# Designing a nanobody against a Corynebacterium helix-turn-helix regulator

The target, a helix-turn-helix transcriptional regulator from Corynebacterium, possibly a single domain of it: MSTTSDAVIPLPKAADLLGIGRSTAYVAVRKGKFPFPVIHIGSRIVVPVAPLLEALGLDKLPPLPEEEQEPVAA

The starting binder, a nanobody (VHH): QVQLVESVGGLVQPGDSLRLSCAASGPRVTLHWTAWFRQVPGKEREFVSHIIGYFLTKYADSVEGRFTISRDSAKRTVYLQMNTLAPEDTAAYYCAAIFTVFGDDGFDDLEFSWGQGTLVTVSS

Predicted starting complex, target first:
């Protein structure tokens, strides 16, 4: 399906989504043990969203813990 | 060798409740993202619920309000409380988890695994 949503997310954001430490995720990628596909773009590591969602059984990325709720007027 | 060990399922009547558990076997294991899926024979496996941390939960529309996912304080076990069960909830239920194991090289290894599944049957 098309989307204006990003096709990839930064590895740190994927780590937050999965509830693991960011350094743990980087070490796992370096050791070849990160369980999802990754792409190296220069010094950056990104995680393809579609394969991640499919593996986790999700339709869309859930909000991350640091993402705010919608503003409440009252 | 870390395994996800699921509780026994069961045969129950409509309206009954059942609690499933999924625990990592072995020492030095922490569960992170953890989820339940279910599969009716001949159909695709479908998402039921997941939990990240203690409070970041999500449910499939078909079970929201009836099922509750939770975990223990040590992050080694995840639970699925299933209330108001109906015949359409009959399926094999699978847990899945991303977990860390403290490795012999002094670093945590990251793994993703499925449980073997447990059958829940709600009589009609």
């Amino acid at each position: 399906m098309s989307t204006t949503s990003d096709a990839v997310i930064p590895l740190p954001k994927a780590a937050d989504l999965l509830g693991i430490g960011r350094s743990t995720a980087y070490v796992a990628v370096r050791k070849g043990k990160f369980p999802f596909p990754v792409i190296h773009i220069g010094s950056r590591i990104v995680v393809p969203v579609a394969p991640l969602l499919e593996a986790l059984g999700l339709d869309k990325l859930p909000p991350l813990p640091e993402e705010e709720q919608e503003p409440v007027a009252a | 060798q870390v395994q996800l060990v699921e509780s026994v399922g069961g045969l129950v009547q409509p309206g009954d409740s059942l609690r499933l558990s999924c625990a990592a076997s072995g020492p030095r294991v922490t569960l992170h993202w953890t989820a339940w899926f279910r599969q009716v024979p001949g159909k695709e496996r479908e998402f039921v619920s997941h939990i990240i941390g203690y409070f970041l939960t999500k449910y499939a529309d078909s079970v929201e309000g009836r099922f509750t996912i939770s975990r223990d304080s040590a992050k080694r076990t995840v639970y699925l409380q299933m209330n108001t069960l109906a015949p359409e909830d009959t399926a094999a239920y699978y847990c899945a988890a991303i977990f860390t194991v403290f490795g012999d090289d002094g670093f945590d290894d990251l793994e993703f695994s499925w449980g073997q599944g447990t059958l829940v049957t709600v009589s009609s």

The site is largely hydrophobic. It includes the target's helical residues L17, L18, V27, A55 and L56, its loop residues I20, F34, P35, F36 and L58, and a proline-rich stretch from P62 to P65. Target K31 and K33 add positive charge.

Every structure and outcome here is a computed prediction, and none comes from an experiment. Nanobody numbering is sequential. Mutations are always in the binder, and each round is compared with the working design, the best so far.

## Round 1: D105E and D108Y

In CDR3, D105E lengthens an acid that forms a salt bridge with target K31, and D108Y replaces one that grazes target T24. Predicted affinity is essentially unchanged, so neither is kept. Neither new residue makes a steady target contact, suggesting that this salt bridge contributes little.

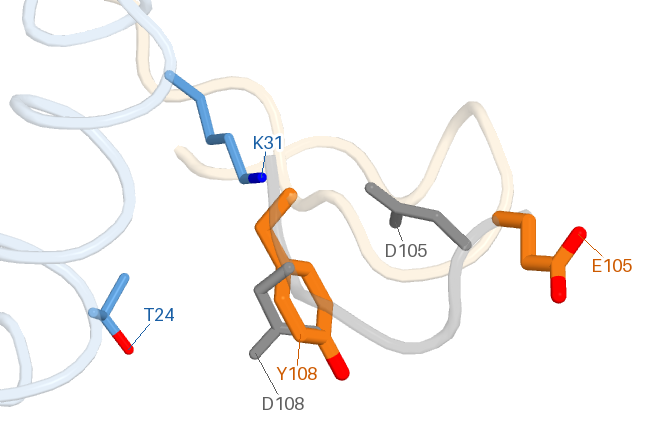
D105E and D108Y with target T24 and K31, showing old side chains in gray, new ones in orange and target residues in blue. Throughout, dashed lines are the polar contacts of just the one model drawn; the discussion ignores those that don't recur across predictions.

## Round 2: H32I and D109R

H32I replaces a CDR1 histidine that lies against target G19 and I20 and hydrogen-bonds to the G19 backbone. D109R reverses a CDR3 charge paired with target K31. The calculation disfavors the pair and finds no reliable binding pose. Isoleucine has no hydrogen-bonding side chain and arginine may repel the lysine, so either could be responsible.

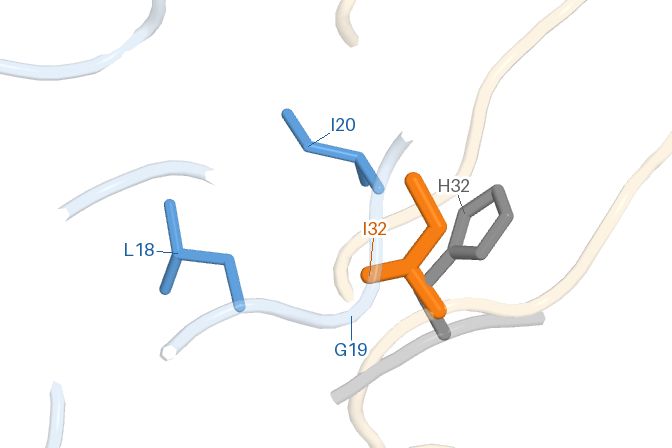
H32I, overlaid on the earlier design's pose, with target L18, G19 and I20.

## Round 3: K58Y and L110I

K58Y replaces a CDR2 lysine resting on target L58. L110I reshapes a CDR3 side chain nestled among target I20, A28, F34 and P35. Predicted affinity rises, and both enter the working design.

The tyrosine lies against target P63, while the isoleucine keeps the leucine's partners and adds target T24. Aromatic rings stack well on proline, a plausible source of the gain, although the two mutations' effects cannot be separated.

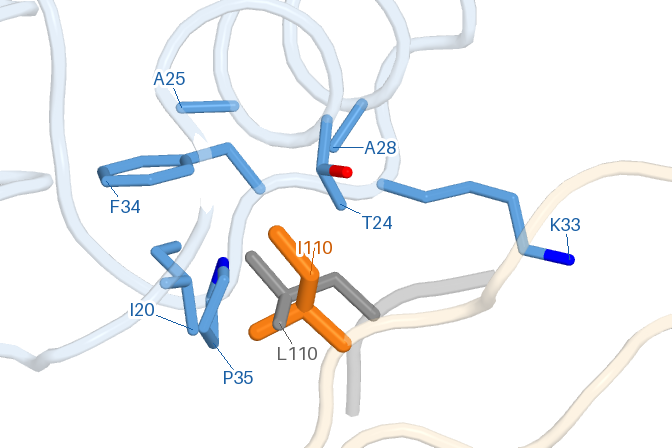
L110I among target I20, T24, A28, F34 and P35.

## Round 4: H32N

H32N puts a smaller polar side chain at the contact with target G19 and I20. It is predicted to impair binding and is dropped. Asparagine preserves the packing and hydrogen bond, but neighboring binder W33 loses touch with target L58, so the cost may be indirect.

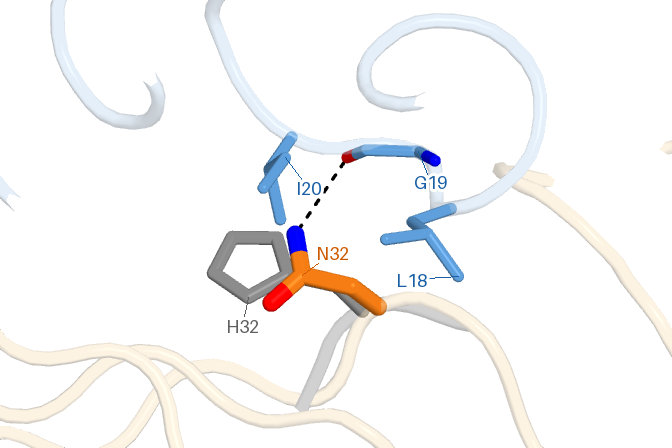
H32N beside target L18, G19 and I20.

## Round 5: H32N, W33S, A35V and D109E

H32N returns with two more CDR1 mutations. W33S removes a large ring touching target L18, L56 and L58, while A35V enlarges a residue with no steady contact. D109E lengthens the acid now paired with target K31 and K33. The calculation favors the combination, and all four are carried forward.

Binder N32 keeps the histidine's contacts. The serine touches target L18 and hydrogen-bonds to the backbone of target L17, the valine takes over packing against target L56 and L58, and the glutamate pairs with K33 alone. Smaller side chains may fit these leucines better than tryptophan did, but no single mutation can be credited.

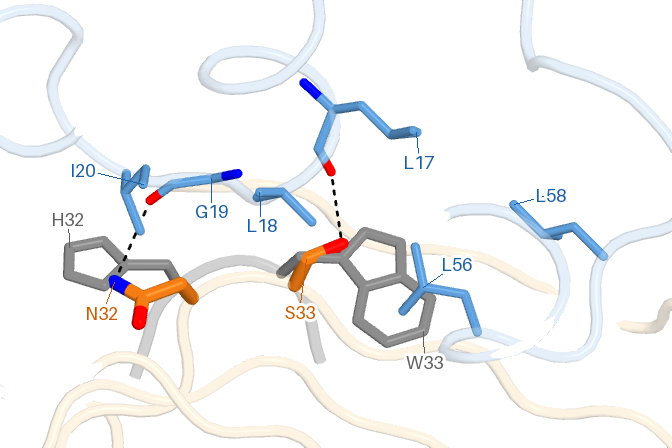
W33S and H32N with target L17, L18, G19, I20, L56 and L58.

## Round 6: V35S, L56G, Y58W and E109P

V35S makes the contact with target L56 and L58 polar. In CDR2, L56G removes a side chain touching target P65, and Y58W enlarges the ring on target P62 and P63. E109P removes the partner of target K33. Predicted affinity falls sharply, and no pose is convincing. Lost hydrophobic packing or a loop constrained by proline could explain it.

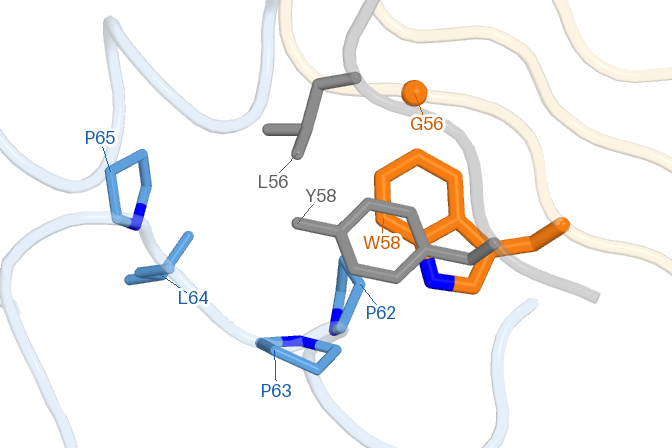
Y58W and L56G along target P62 to P65.

## Round 7: T100I

T100I makes a CDR3 residue that brushes target I20 more hydrophobic. The calculation strongly disfavors it. The isoleucine does pack against I20, so a new contact is no guarantee of improvement. The threonine may help shape the loop.

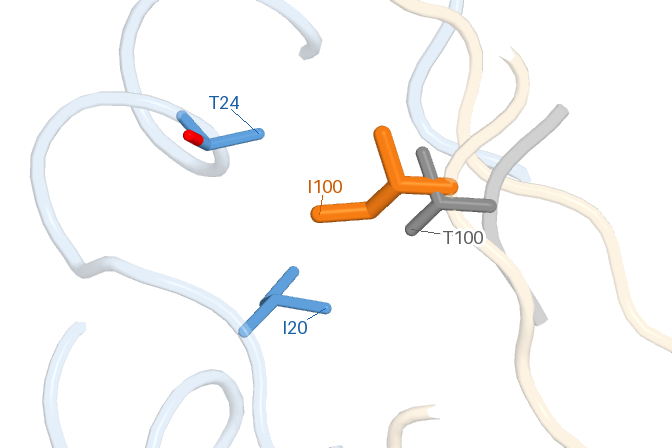
T100I near target I20 and T24.

## Round 8: T30R and G106F

T30R in CDR1 and G106F in CDR3 enlarge residues with no steady target contact. Together they are predicted to impair binding severely. Neither new side chain engages the target, and binder S33 shifts its hydrogen bond from target L17 to L18. The effect is probably indirect.

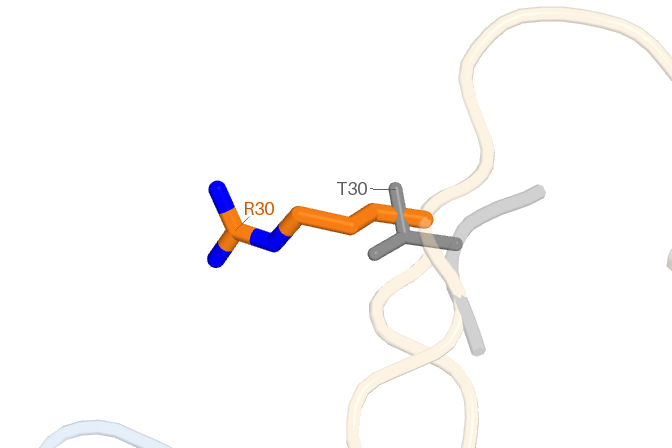
T30R, with no target residue close enough to draw.

## Round 9: N32Y, S33W, Y58D and I98L

N32Y and S33W put rings where small polar residues bond to the backbone of target G19 and L17. Y58D replaces the ring on target P62 and P63, and I98L reshapes a CDR3 contact with target L18, F36 and L56. Predicted affinity drops steeply, and the binder cannot be placed reliably. Crowding in CDR1 and lost proline packing are among the possible causes.

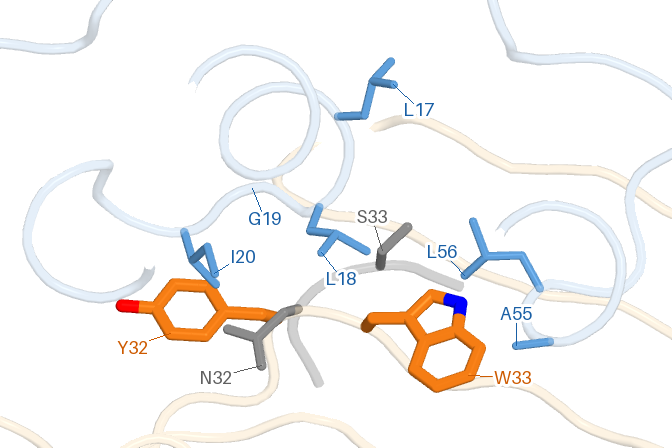
N32Y and S33W with target L17, L18, G19, I20, A55 and L56.

## Round 10: E111F

E111F makes a CDR3 residue without steady target contacts aromatic. The calculation disfavors it. The ring finds no target partner, and binder S33 loses its hydrogen bond to target L17 as CDR3 contacts shift, hinting at a change in how the binder sits.

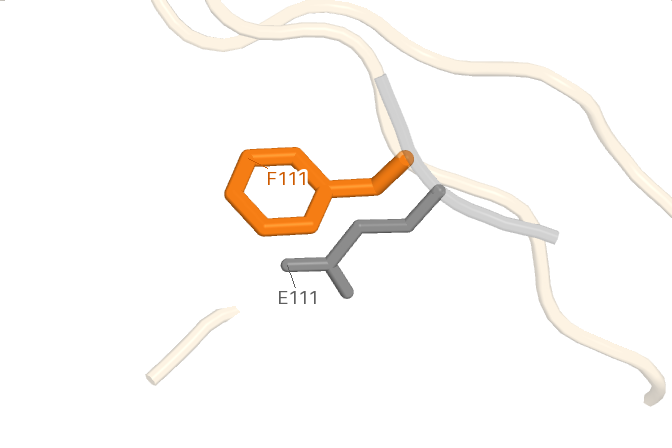
E111F, with no target residue within drawing range.

## Round 11: F99M

F99M swaps a CDR3 ring, also without steady target contacts, for a flexible chain. Predicted affinity falls a long way. Methionine does not engage the target either, while binder V35 and A96 lose contact with target L58 and L56, respectively. The phenylalanine may brace the loop from within.

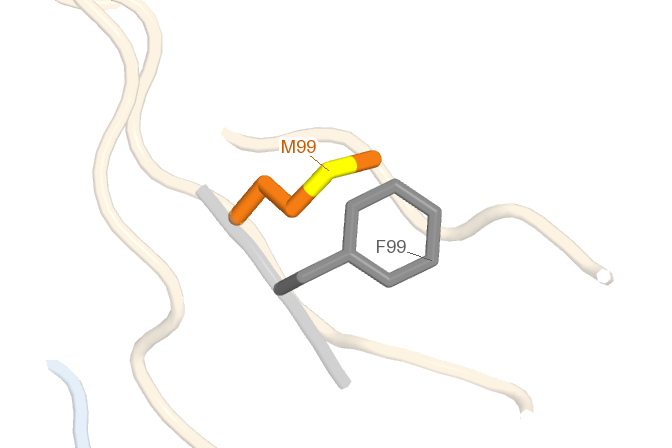
F99M, with no target residue near enough to show.

## Round 12: S33T, I52W, L56W and I98R

S33T adds a methyl group beside target L17 and L18. I52W and L56W enlarge CDR2 contacts with target L17 and P65, and I98R puts a charge against target L18, F36 and L56. The set is heavily disfavored by the calculation, with no trustworthy pose. Burying arginine is probably costly, and the tryptophans may not fit.

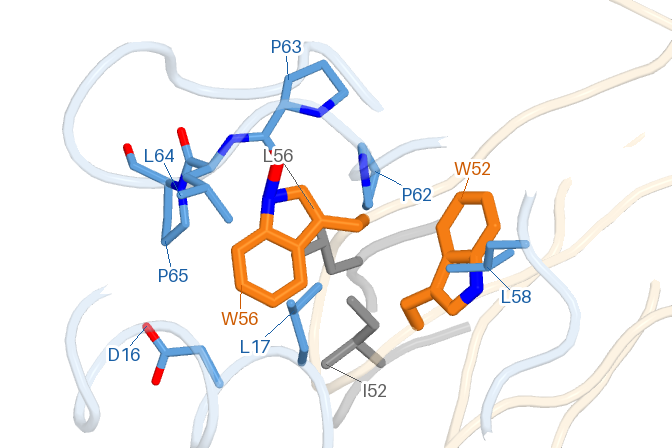
L56W and I52W with target D16, L17, L58 and P62 to P65.

## Round 13: T100N

T100N tries an amide at the position skimming target I20. Predicted affinity falls. The contact stays marginal, and binder N32 loses its hydrogen bond to target G19. Since isoleucine also fares worse, threonine's combination of branching and a hydroxyl may be what suits this position.

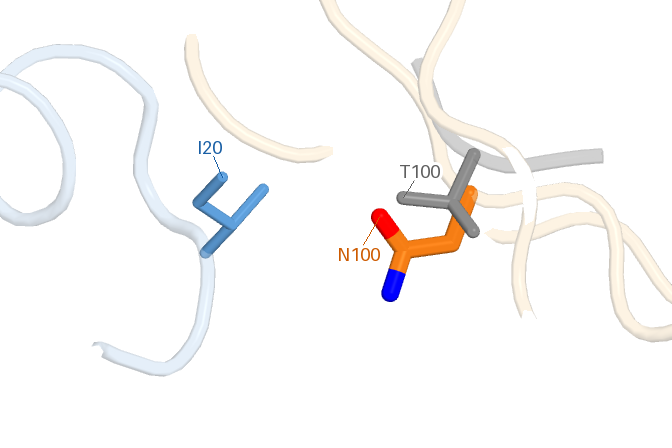
T100N beside target I20.

## Round 14: D105S

D105S removes an acid that has had no steady target contact since round 5. It is predicted to improve binding and joins the working design. Serine makes no steady contact either, while binder I110 gains target F34 and binder I98 loses target F36. These shifts offer no clear explanation, though shedding an unpaired charge may help.

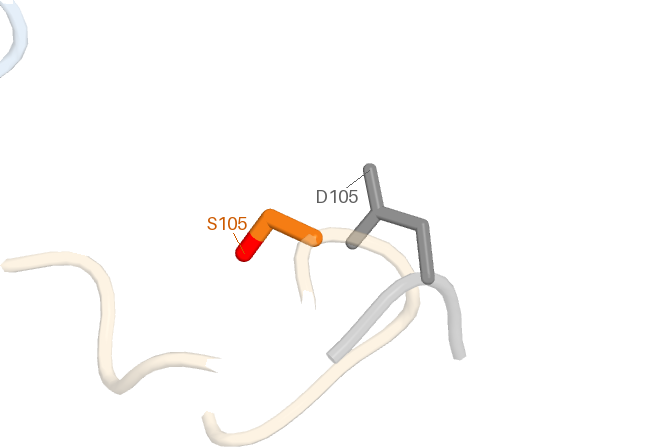
D105S, with no target residue close enough to appear.

## Round 15: S33K, V35L, I52S and E109M

S33K puts a long, charged chain beside target L17 and L18, and V35L enlarges the contact with target L56 and L58. I52S shrinks the residue on target L17, while E109M replaces an acid now without a steady partner. The calculation strongly disfavors the set and yields no dependable pose. Crowding and lost packing around the leucines are plausible causes.

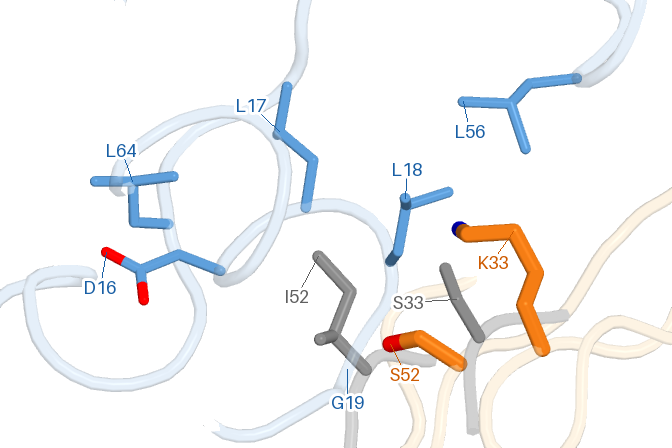
S33K and I52S with target D16, L17, L18, G19, L56 and L64.

## Round 16: T100I

T100I is tried again, now with binder S105 present and the threonine still at the edge of target I20. Predicted affinity again falls sharply. Isoleucine packs on I20 with no other contact changing, so the contacts leave the penalty unexplained.

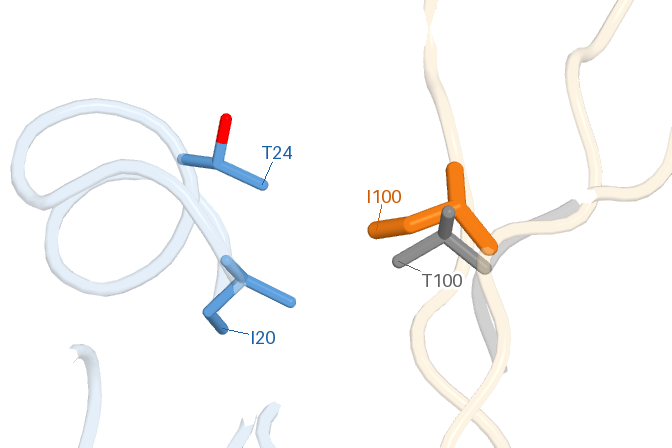
T100I with target I20 and T24.

## Round 17: I98L

I98L, on its own this time, moves the branch point of a side chain touching target L18 and L56. It is predicted to impair binding greatly. Leucine keeps L18 but trades L56 for target I20, while binder V35 loses target L58. Shape appears to matter here as well as hydrophobicity.

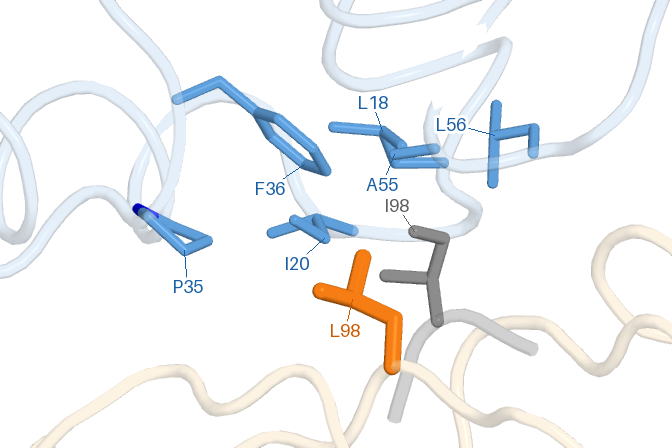
I98L among target L18, I20, P35, F36, A55 and L56.

## Round 18: G106F

G106F alone replaces a glycine with no steady target contact. The calculation disfavors it by a wide margin, so this mutation could account for round 8 without T30R. The ring gains no target partner, and binder S33 loses its bond to target L17. The loop may need glycine's backbone freedom.

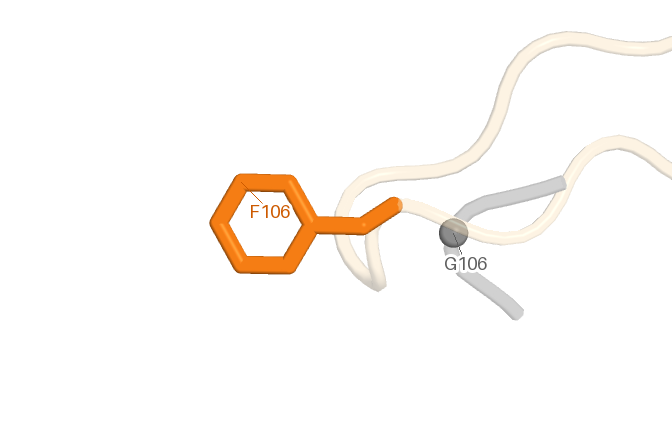
G106F, with no target residue near enough to draw.

## What the predictions favor

The best design overall comes from round 14: QVQLVESVGGLVQPGDSLRLSCAASGPRVTLNSTVWFRQVPGKEREFVSHIIGYFLTYYADSVEGRFTISRDSAKRTVYLQMNTLAPEDTAAYYCAAIFTVFGDSGFDEIEFSWGQGTLVTVSS

It carries H32N, W33S, A35V, K58Y, D105S, D109E and L110I. Its predicted affinity is far above that of the start, and its interface is modelled with confidence.

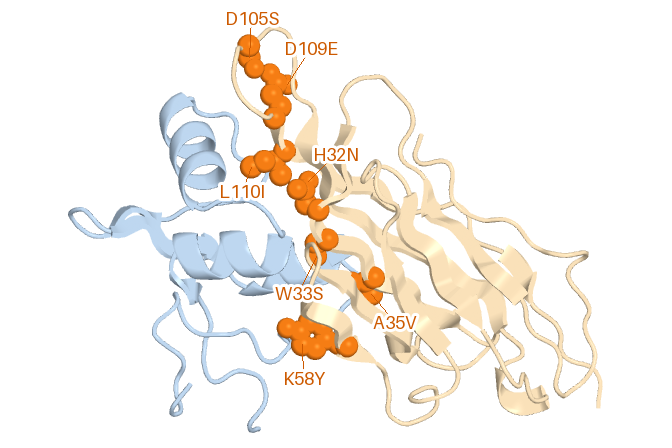
The final complex, with the target pale blue, the binder pale orange and side chains that differ from the start as orange spheres.

The predictions favor compact hydrophobic side chains at the center: binder V35, I52 and I98 against target L17, L18, L56 and L58, and binder I110 against target I20, F34 and P35. Small polar residues at binder 32 and 33 bond to the backbone of target G19 and L17, though N32 is favored only with its round 5 companions.

Around this center, binder Y58 and L56 cover the target's proline-rich stretch, binder F107 meets target V27, K31 and K33, and binder F112 meets target P35, F36 and A55. The framework contributes too: binder F37, R45, F47 and W114 engage the target between A55 and D59, with R45 forming a salt bridge to D59.

Acidic partners for the target's lysines appear dispensable, and serine is preferred to aspartate at binder 105. The calculations argue against combinations that crowd or charge the leucine patch, and against even the subtle I98L. They also favor keeping binder F99, T100, G106 and E111, which have little or no target contact but may hold CDR3 in shape.